# Minibinder edits against a Roseobacteraceae DUF309 protein

The binder covered a largely helical surface of the DUF309 domain-containing protein from Roseobacteraceae. Tryptophans, other nonpolar side chains and glutamates made up the middle of this site, while loops and a basic, arginine-rich patch bordered it.

Target sequence: MGWTPAYPAYVPGQTLRPPDDAYADLRETVKPGMTPEELADCRAWTEGWRLFDAEYFWEAHEVWEPIWMQLPPNSAARHVSQAAIQLANAALKIRMGRPGAALRLCKLAREHVIRTNGRQALGMHPTSLLSRIEKVEERLRLCAL

Starting binder sequence: QSYYPPMTEEIYEEILSGIEKLAKESGEEEAEEALRVLEEAKKTGRLSSDARMVMHAYLENPQ

Co-folded model of the target and the binder:
Amino acid sequence: MGWTPAYPAYVPGQTLRPPDDAYADLRETVKPGMTPEELADCRAWTEGWRLFDAEYFWEAHEVWEPIWMQLPPNSAARHVSQAAIQLANAALKIRMGRPGAALRLCKLAREHVIRTNGRQALGMHPTSLLSRIEKVEERLRLCAL
Amino acid sequence: QSYYPPMTEEIYEEILSGIEKLAKESGEEEAEEALRVLEEAKKTGRLSSDARMVMHAYLENPQ
Repeated sequence: MGWTPAYPAYVPGQTLRPPDDAYADLRETVKPGMTPEELADCRAWTEGWRLFDAEYFWEAHEVWEPIWMQLPPNSAARHVSQAAIQLANAALKIRMGRPGAALRLCKLAREHVIRTNGRQALGMHPTSLLSRIEKVEERLRLCAL
Repeated sequence: QSYYPPMTEEIYEEILSGIEKLAKESGEEEAEEALRVLEEAKKTGRLSSDARMVMHAYLENPQ
């Protein structure tokens, strides 16, 4: 049995918001004092990407925030996690019919990829993030038709 | 359960400045919605999940 989210993906204005504690178990896998290397293997990080790939964008943002909150400013890991959060938010804005907001979020995510200075963090090369951002931007170009 | 500090005046003012700039320059519906969410967070004193999304989307100097 693979993972199965307990609720439909939340798209504000379209679907029901899940309970406040719906993803608390994943969020609580982030413990104080975890190194970026330990966070790379943390279920909040790895399951967050499975949520993202299943188009659970709000949920990916929810489980990634505790990781982002405890990383030092300007560290490569902080930039990677913030770019991931902004990418999930951009994909969510597309679902909400807000392509201008989505494009702005993709720009912000790209700025954080640049600020990694080419360093890998959280088990992810910056080029992997860039590739994911480019896929969301391609969706936006297709929606403009 | 909240993992985030209460909405501080500094955080509020920084986010508000970014939203107001966007609204003035583009008149975007997203900026008006973000203002409503931010005002609710200020009234409650807590960063809801929606307010945290606004923070990440509109903070001019992301950390």

Helix 3 of the binder lay across the middle, with Met53 against target Trp58, His61 and Asn89, and His56 against target Trp68 and Ile85. Binder helices 1 and 2 faced the basic patch around target Arg98 and Arg104.

All structures and outcomes here came from a model that predicts and scores interfaces, and none was measured in an experiment. Each design was made from and compared with the reference, meaning the best binder up to that point.

## The terminal loops and polar contacts

Design 1 carried Q63Y, and the modelled interaction stayed about as strong. At the binder's C terminus, Gln63 had only grazed target Trp68 and Arg78, whereas the tyrosine rested against target Trp68 and Met69. Binder Pro62 also reached that tryptophan, but binder Met55 lost it, so the packing may simply have been redistributed. The edit was not kept.

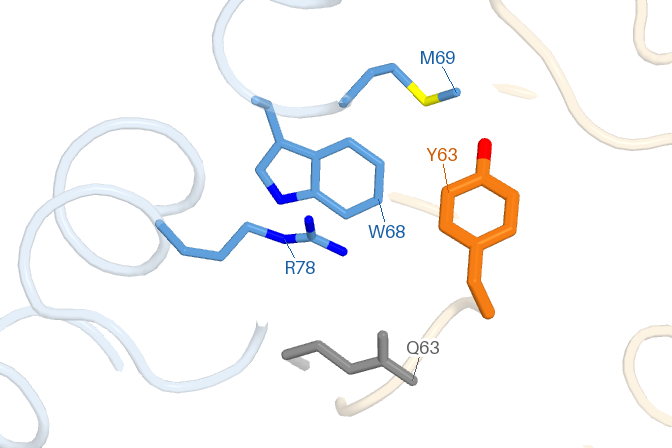
Q63Y beside target Trp68, Met69 and Arg78, with the old side chain in gray, the new one in orange and target residues in blue. In every panel, a dashed line is a polar contact in that particular model; the discussion ignores those that don't recur across predictions.

Design 2 combined Y3I, E33Y and S49N and was less likely to bind, by the model. In the reference, binder Tyr3 lay against target Arg27, binder Glu33 formed a salt bridge with target Arg98, and binder Ser49 hydrogen-bonded to target Glu62. The variant could not be placed reliably and was dropped. Disturbing any of those contacts could have been responsible.

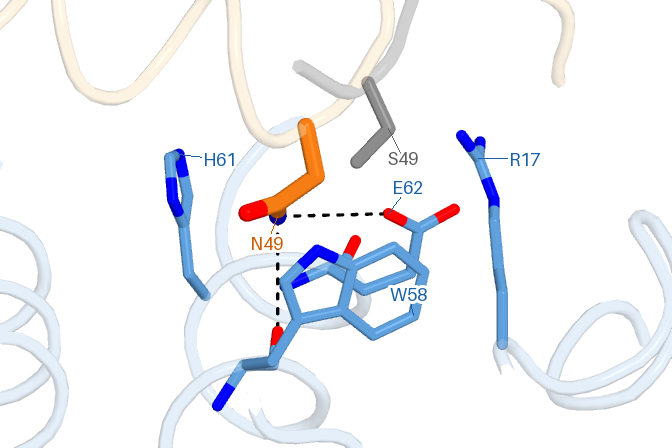
S49N with target Arg17, Trp58, His61 and Glu62.

With Y4D, E13Q and E30D in design 3, the modelled interaction became much stronger. Binder Glu30 had leaned on target Arg98 and Ala101, while the shorter aspartate formed salt bridges with target Lys93 and Arg98. Binder Asp4 and Gln13 made no lasting contact, though binder His56 gained a hydrogen bond to target Gln82. Better placement of the negative charge was a plausible cause, but no edit was tested alone. This design became the reference.

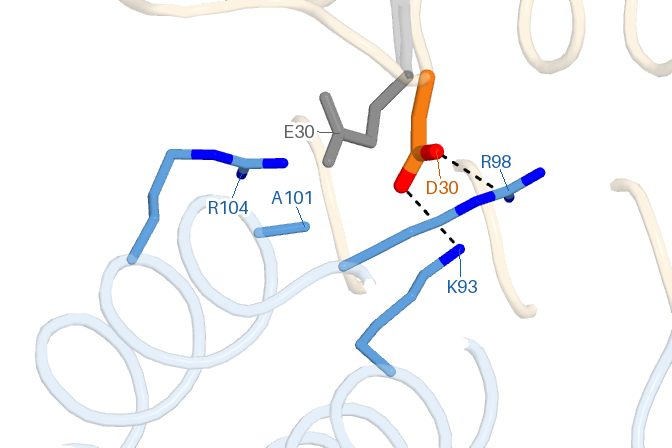
E30D with target Lys93, Arg98, Ala101 and Arg104.

## Helix 3 and the loops beside it

Design 4 paired P5G with R52K, which made binding far less likely by the model. Binder Pro5 and Arg52 had both touched target Met69, and the arginine also formed a salt bridge with target Glu65. No dependable pose emerged. Glycine may have loosened the loop, or lysine may have lacked the arginine's reach despite keeping its charge. Neither edit was retained.

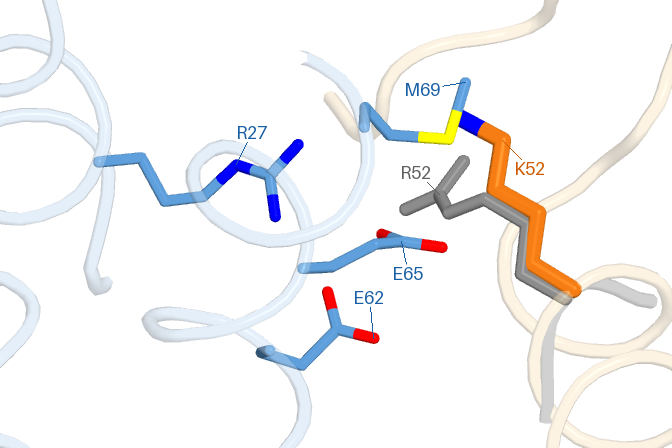
R52K with target Arg27, Glu62, Glu65 and Met69.

N61H, in design 5, left the predicted strength essentially unchanged. Binder Asn61 had been at the fringe of target Asn74, His112 and Arg115, and the histidine settled against that arginine and hydrogen-bonded to it. A polar bond at the rim may gain little over bonding to water. The reference stayed the same.

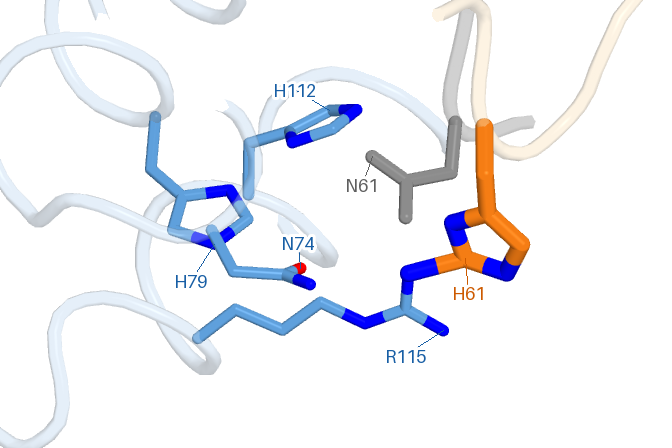
N61H with target Asn74, His79, His112 and Arg115.

Design 6 introduced E29F, L59T and P62A, and the modelled interaction weakened sharply. Binder Phe29 found new packing on target Ala101 and Arg104. However, Thr59 lost the leucine's faint contact with target Gln86 and Leu108, and Ala62 only brushed target Gln82, where proline had covered both that residue and target Trp68. Losses in the C-terminal loop's packing and stiffness may have outweighed the added ring. The edits were discarded.

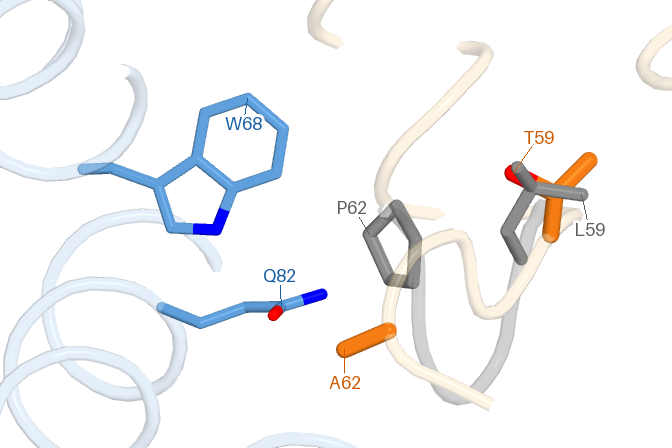
P62A and L59T with target Trp68 and Gln82.

Design 7, with Y3F alone, was about as likely to bind as the reference, by the model. The binder's phenylalanine still lay against target Arg27 and Pro66, although it lacked the tyrosine's contact with target Met69. The hydroxyl therefore seemed dispensable in this pose. Tyrosine stayed in the reference.

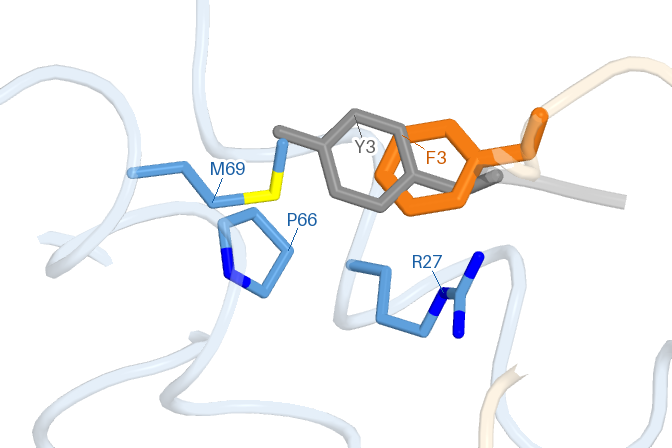
Y3F with target Arg27, Pro66 and Met69.

Y3W and A57K together gave design 8 a much weaker modelled interaction. The larger ring left target Pro66 and Met69 for target Asp20 and Ala24, while staying on Arg27. Binder Ala57 had made a backbone hydrogen bond with target Arg104, and lysine instead brought a positive charge close to that arginine. Repulsion, the shifted ring or both could explain the result, and neither edit was kept.

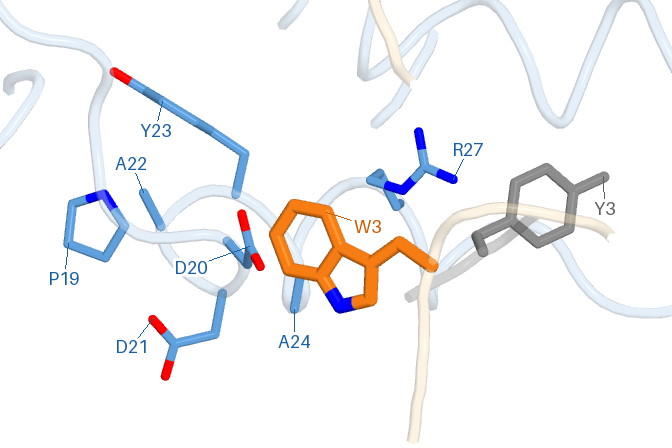
Y3W with the target stretch from Pro19 to Ala24, and Arg27.

Design 9 made the single edit P5V, and the predicted likelihood of binding fell steeply. Binder Pro5 had rested on target Met69, but the valine variant had no reliable placement. Since valine is also nonpolar, the proline's ring shape or its restraint of the backbone probably mattered. Losing it might also have been enough to account for design 4. Proline was retained.

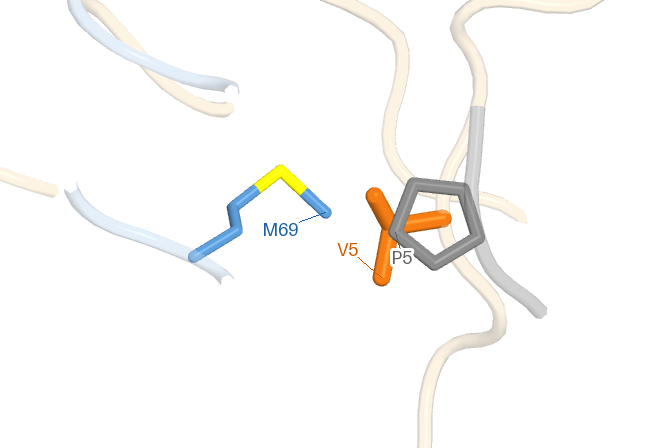
P5V with target Met69.

Design 10 carried R52N, M53Q and N61D and was far less likely to bind, by the model. Binder Met53 had nestled among target Trp58, His61, Asn89 and Leu92, a setting that probably suited a flexible nonpolar chain better than an amide. Asparagine at binder position 52 also removed the charge that paired with target Glu65. Without a trustworthy pose or separate tests, the cause remained open. The reference was unchanged.

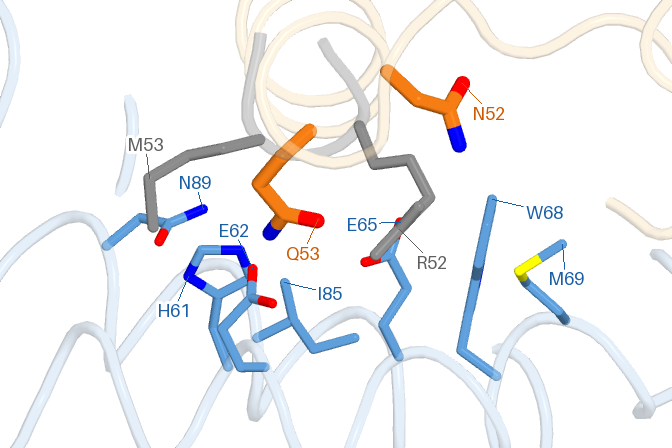
M53Q and R52N with target His61, Glu62, Glu65, Trp68, Met69, Ile85 and Asn89.

## Around target Arg98 and Arg104

In design 11, S26V greatly strengthened the modelled interaction. Ser26, on binder helix 1, had scarcely reached target Arg104. Valine packed against target Ala101 and Arg104, and its backbone hydrogen-bonded to that of the alanine. Nearby, binder Glu29 gained a salt bridge with target Arg98. Fuller contact at position 26 apparently helped seat this part of the binder on the basic patch. The design became the reference.

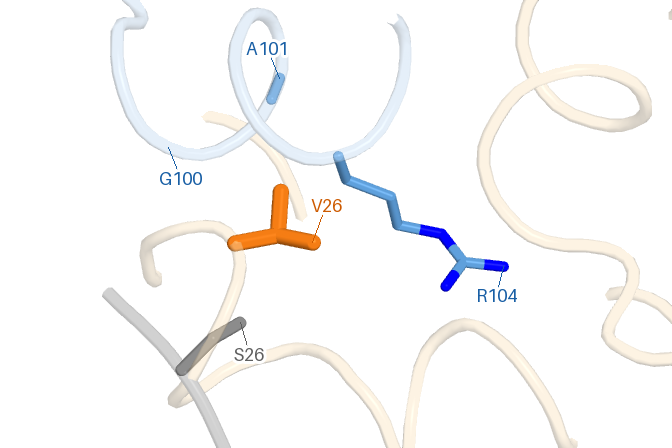
S26V with target Gly100, Ala101 and Arg104.

Design 12 added L22H and A51F, making binding more likely by the model. Binder His22 kept the leucine's packing on target Arg104 and added a hydrogen bond to it. Binder position 51 had no stable target contact before or after, so any effect there was presumably indirect. Meanwhile, binder Tyr3 moved onto target Gln70 and Leu71, and binder Arg52 lost its salt bridge with target Glu65. The edits could not be credited separately, and both entered the reference.

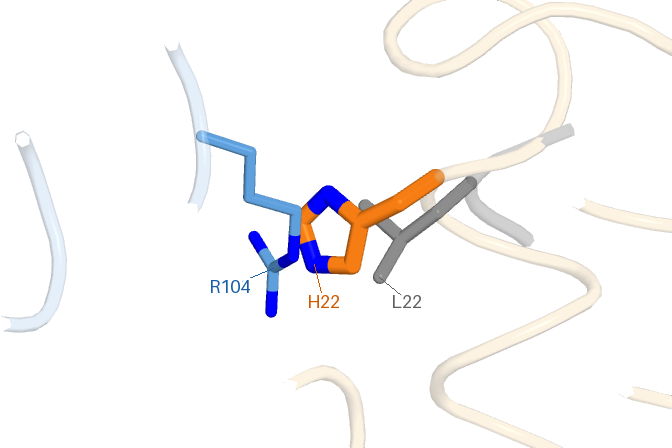
L22H with target Arg104.

Y3F, V26D and D30E in design 13 had little net effect on predicted strength. Binder Phe3 reproduced the tyrosine's contacts along target Met69 to Pro73. Asp26 still touched target Ala101 and formed a salt bridge with target Arg104, while Glu30 preserved the bridges to target Lys93 and Arg98. Each replacement appeared able to fill its predecessor's role, though gains and losses could have cancelled. None was carried forward.

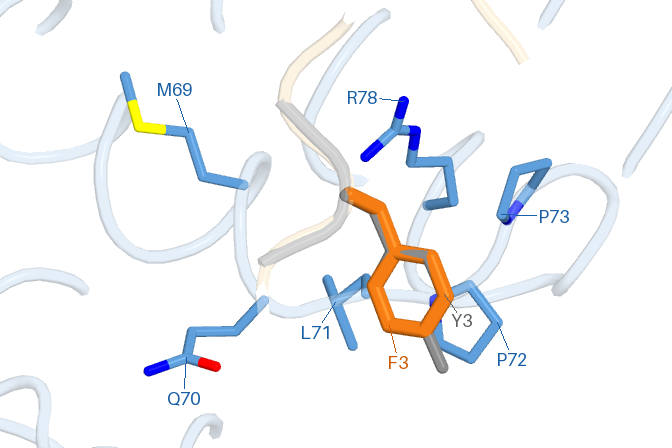
Y3F with target Met69, Gln70, Leu71, Pro72, Pro73 and Arg78.

Design 14 shortened a helix 2 side chain through E33D, and the modelled interaction held steady. Both acids formed a salt bridge with target Arg98, suggesting that charge mattered more than length beside this flexible arginine. The reference kept Glu33.

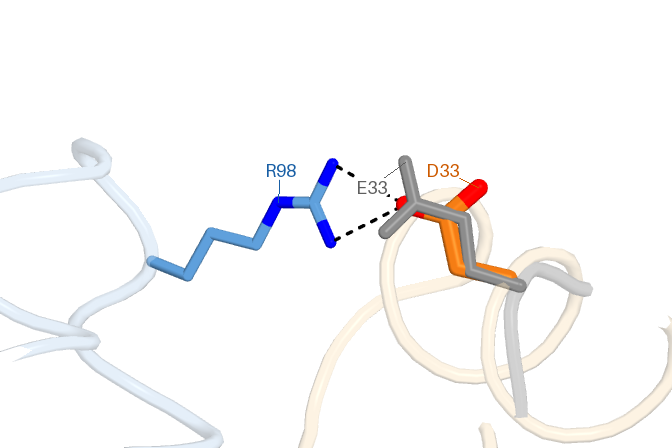
E33D with target Arg98.

For design 15, E60V made binding neither clearly more nor less likely in the model. Binder Glu60 had formed a salt bridge with target Arg104, whereas valine lay against target Leu108. Exchanging a charged contact for a nonpolar one seemed a roughly even trade, and the edit was not adopted.

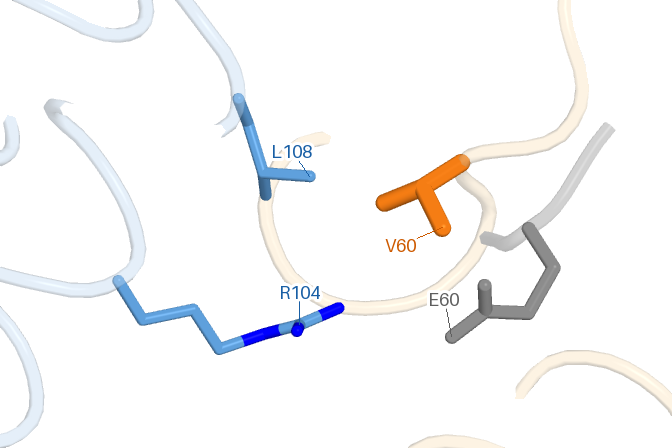
E60V with target Arg104 and Leu108.

Design 16 combined V26K, D30Q and D50W, and binding became much less likely by the model. The edits put a positive charge where valine had met target Arg104, neutralized the acid paired with target Lys93 and Arg98, and replaced the acid paired with target Arg17 by a bulky ring. All plausibly worsened the charge match, but the pose was too uncertain to confirm this. They were dropped.

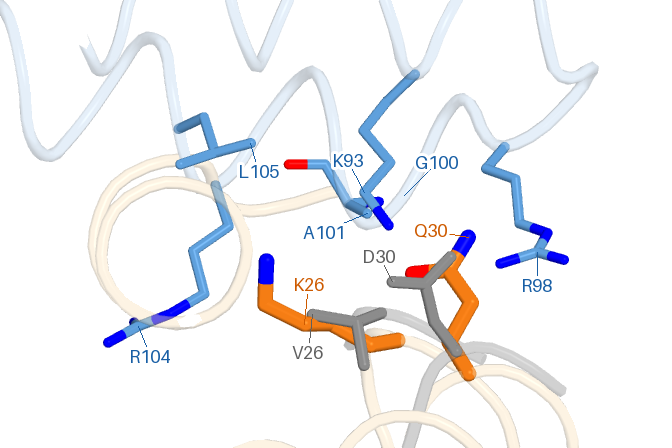
D30Q and V26K with target Lys93, Arg98, Gly100, Ala101, Arg104 and Leu105.

## Around target Glu65 and Met69

With D4W and Y58Q, design 17 was predicted to be far less likely to bind. Binder Asp4 had rested against target Met69, and binder Tyr58 had only skimmed target Arg104. The model found no convincing placement, and those modest contacts did not readily explain so large a loss. A change in the binder's own conformation was possible. The reference stood.

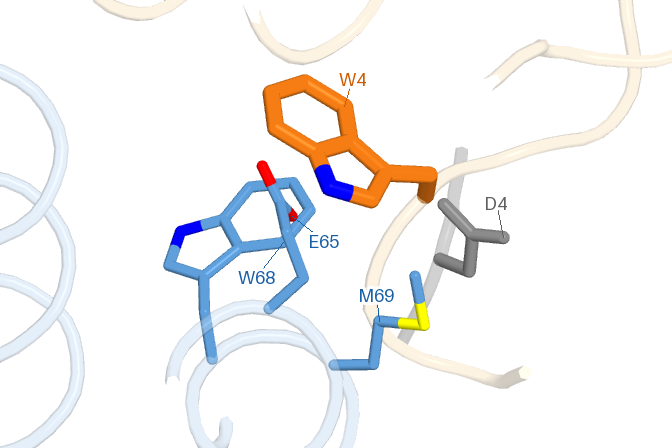
D4W with target Glu65, Trp68 and Met69.

R52L weakened the modelled interaction in design 18. Binder Arg52 had spanned target Glu65 and Met69, but leucine reached only the glutamate. Binder Tyr3 also lost its backbone hydrogen bond with target Met69 and its packing on target Gln70 and Leu71. The reference already lacked a salt bridge at position 52, so the arginine's value may have lain in its reach and its support of the N-terminal loop. The edit was not kept.

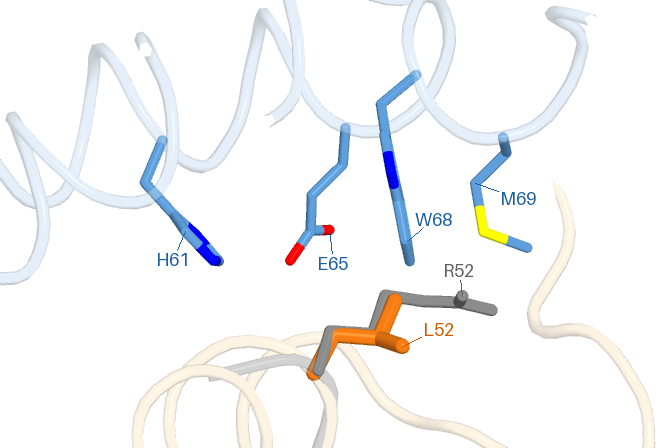
R52L with target His61, Glu65, Trp68 and Met69.

## The whole interface

Design 12 was the best overall, carrying Y4D, E13Q, L22H, S26V, E30D and A51F. Its modelled interaction was far stronger than the starting binder's, and its interface was predicted with confidence.

Final binder sequence: QSYDPPMTEEIYQEILSGIEKHAKEVGEEDAEEALRVLEEAKKTGRLSSDFRMVMHAYLENPQ

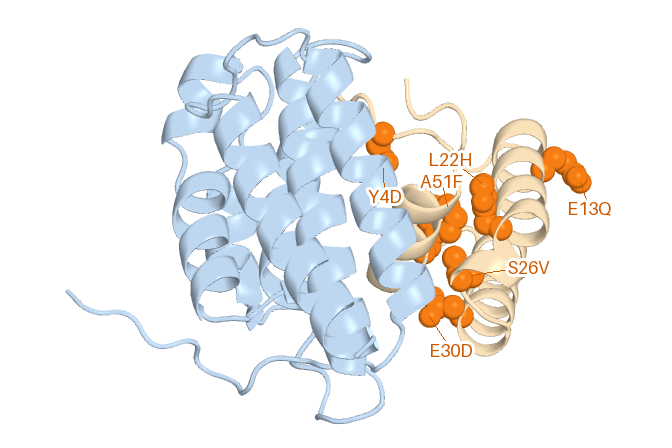
The final complex, with the target in pale blue, the binder in pale orange and side chains that differ from the start as orange spheres.

At the target's basic patch, the predictions favored acids supported by close packing. Binder positions 30 and 33 accepted aspartate or glutamate facing target Arg98, with position 30 also reaching target Lys93. Valine at binder position 26, against target Ala101 and Arg104, gave the only gain traced to a single edit, although aspartate was tolerated there alongside other changes. Binder His22, hydrogen-bonded to target Arg104, was favored together with Phe51.

In the middle, the favored designs kept the binder's long Arg52, nonpolar Met53 and hydrogen-bonding His56, though Met53 was never edited alone and His56 not at all. The binder's N-terminal loop fared best with tyrosine or phenylalanine at position 3 and proline at position 5. New contacts from binder positions 60, 61 and 63 made little predicted difference.

The predictions argued most directly against replacing binder Pro5 or shortening Arg52 to leucine. With less certainty, because the edits came in groups, they also disfavored lysines near target Arg104, removal of the acids facing target Arg17 and Arg98, tryptophans in the N-terminal loop, and smaller side chains at binder positions 59 and 62.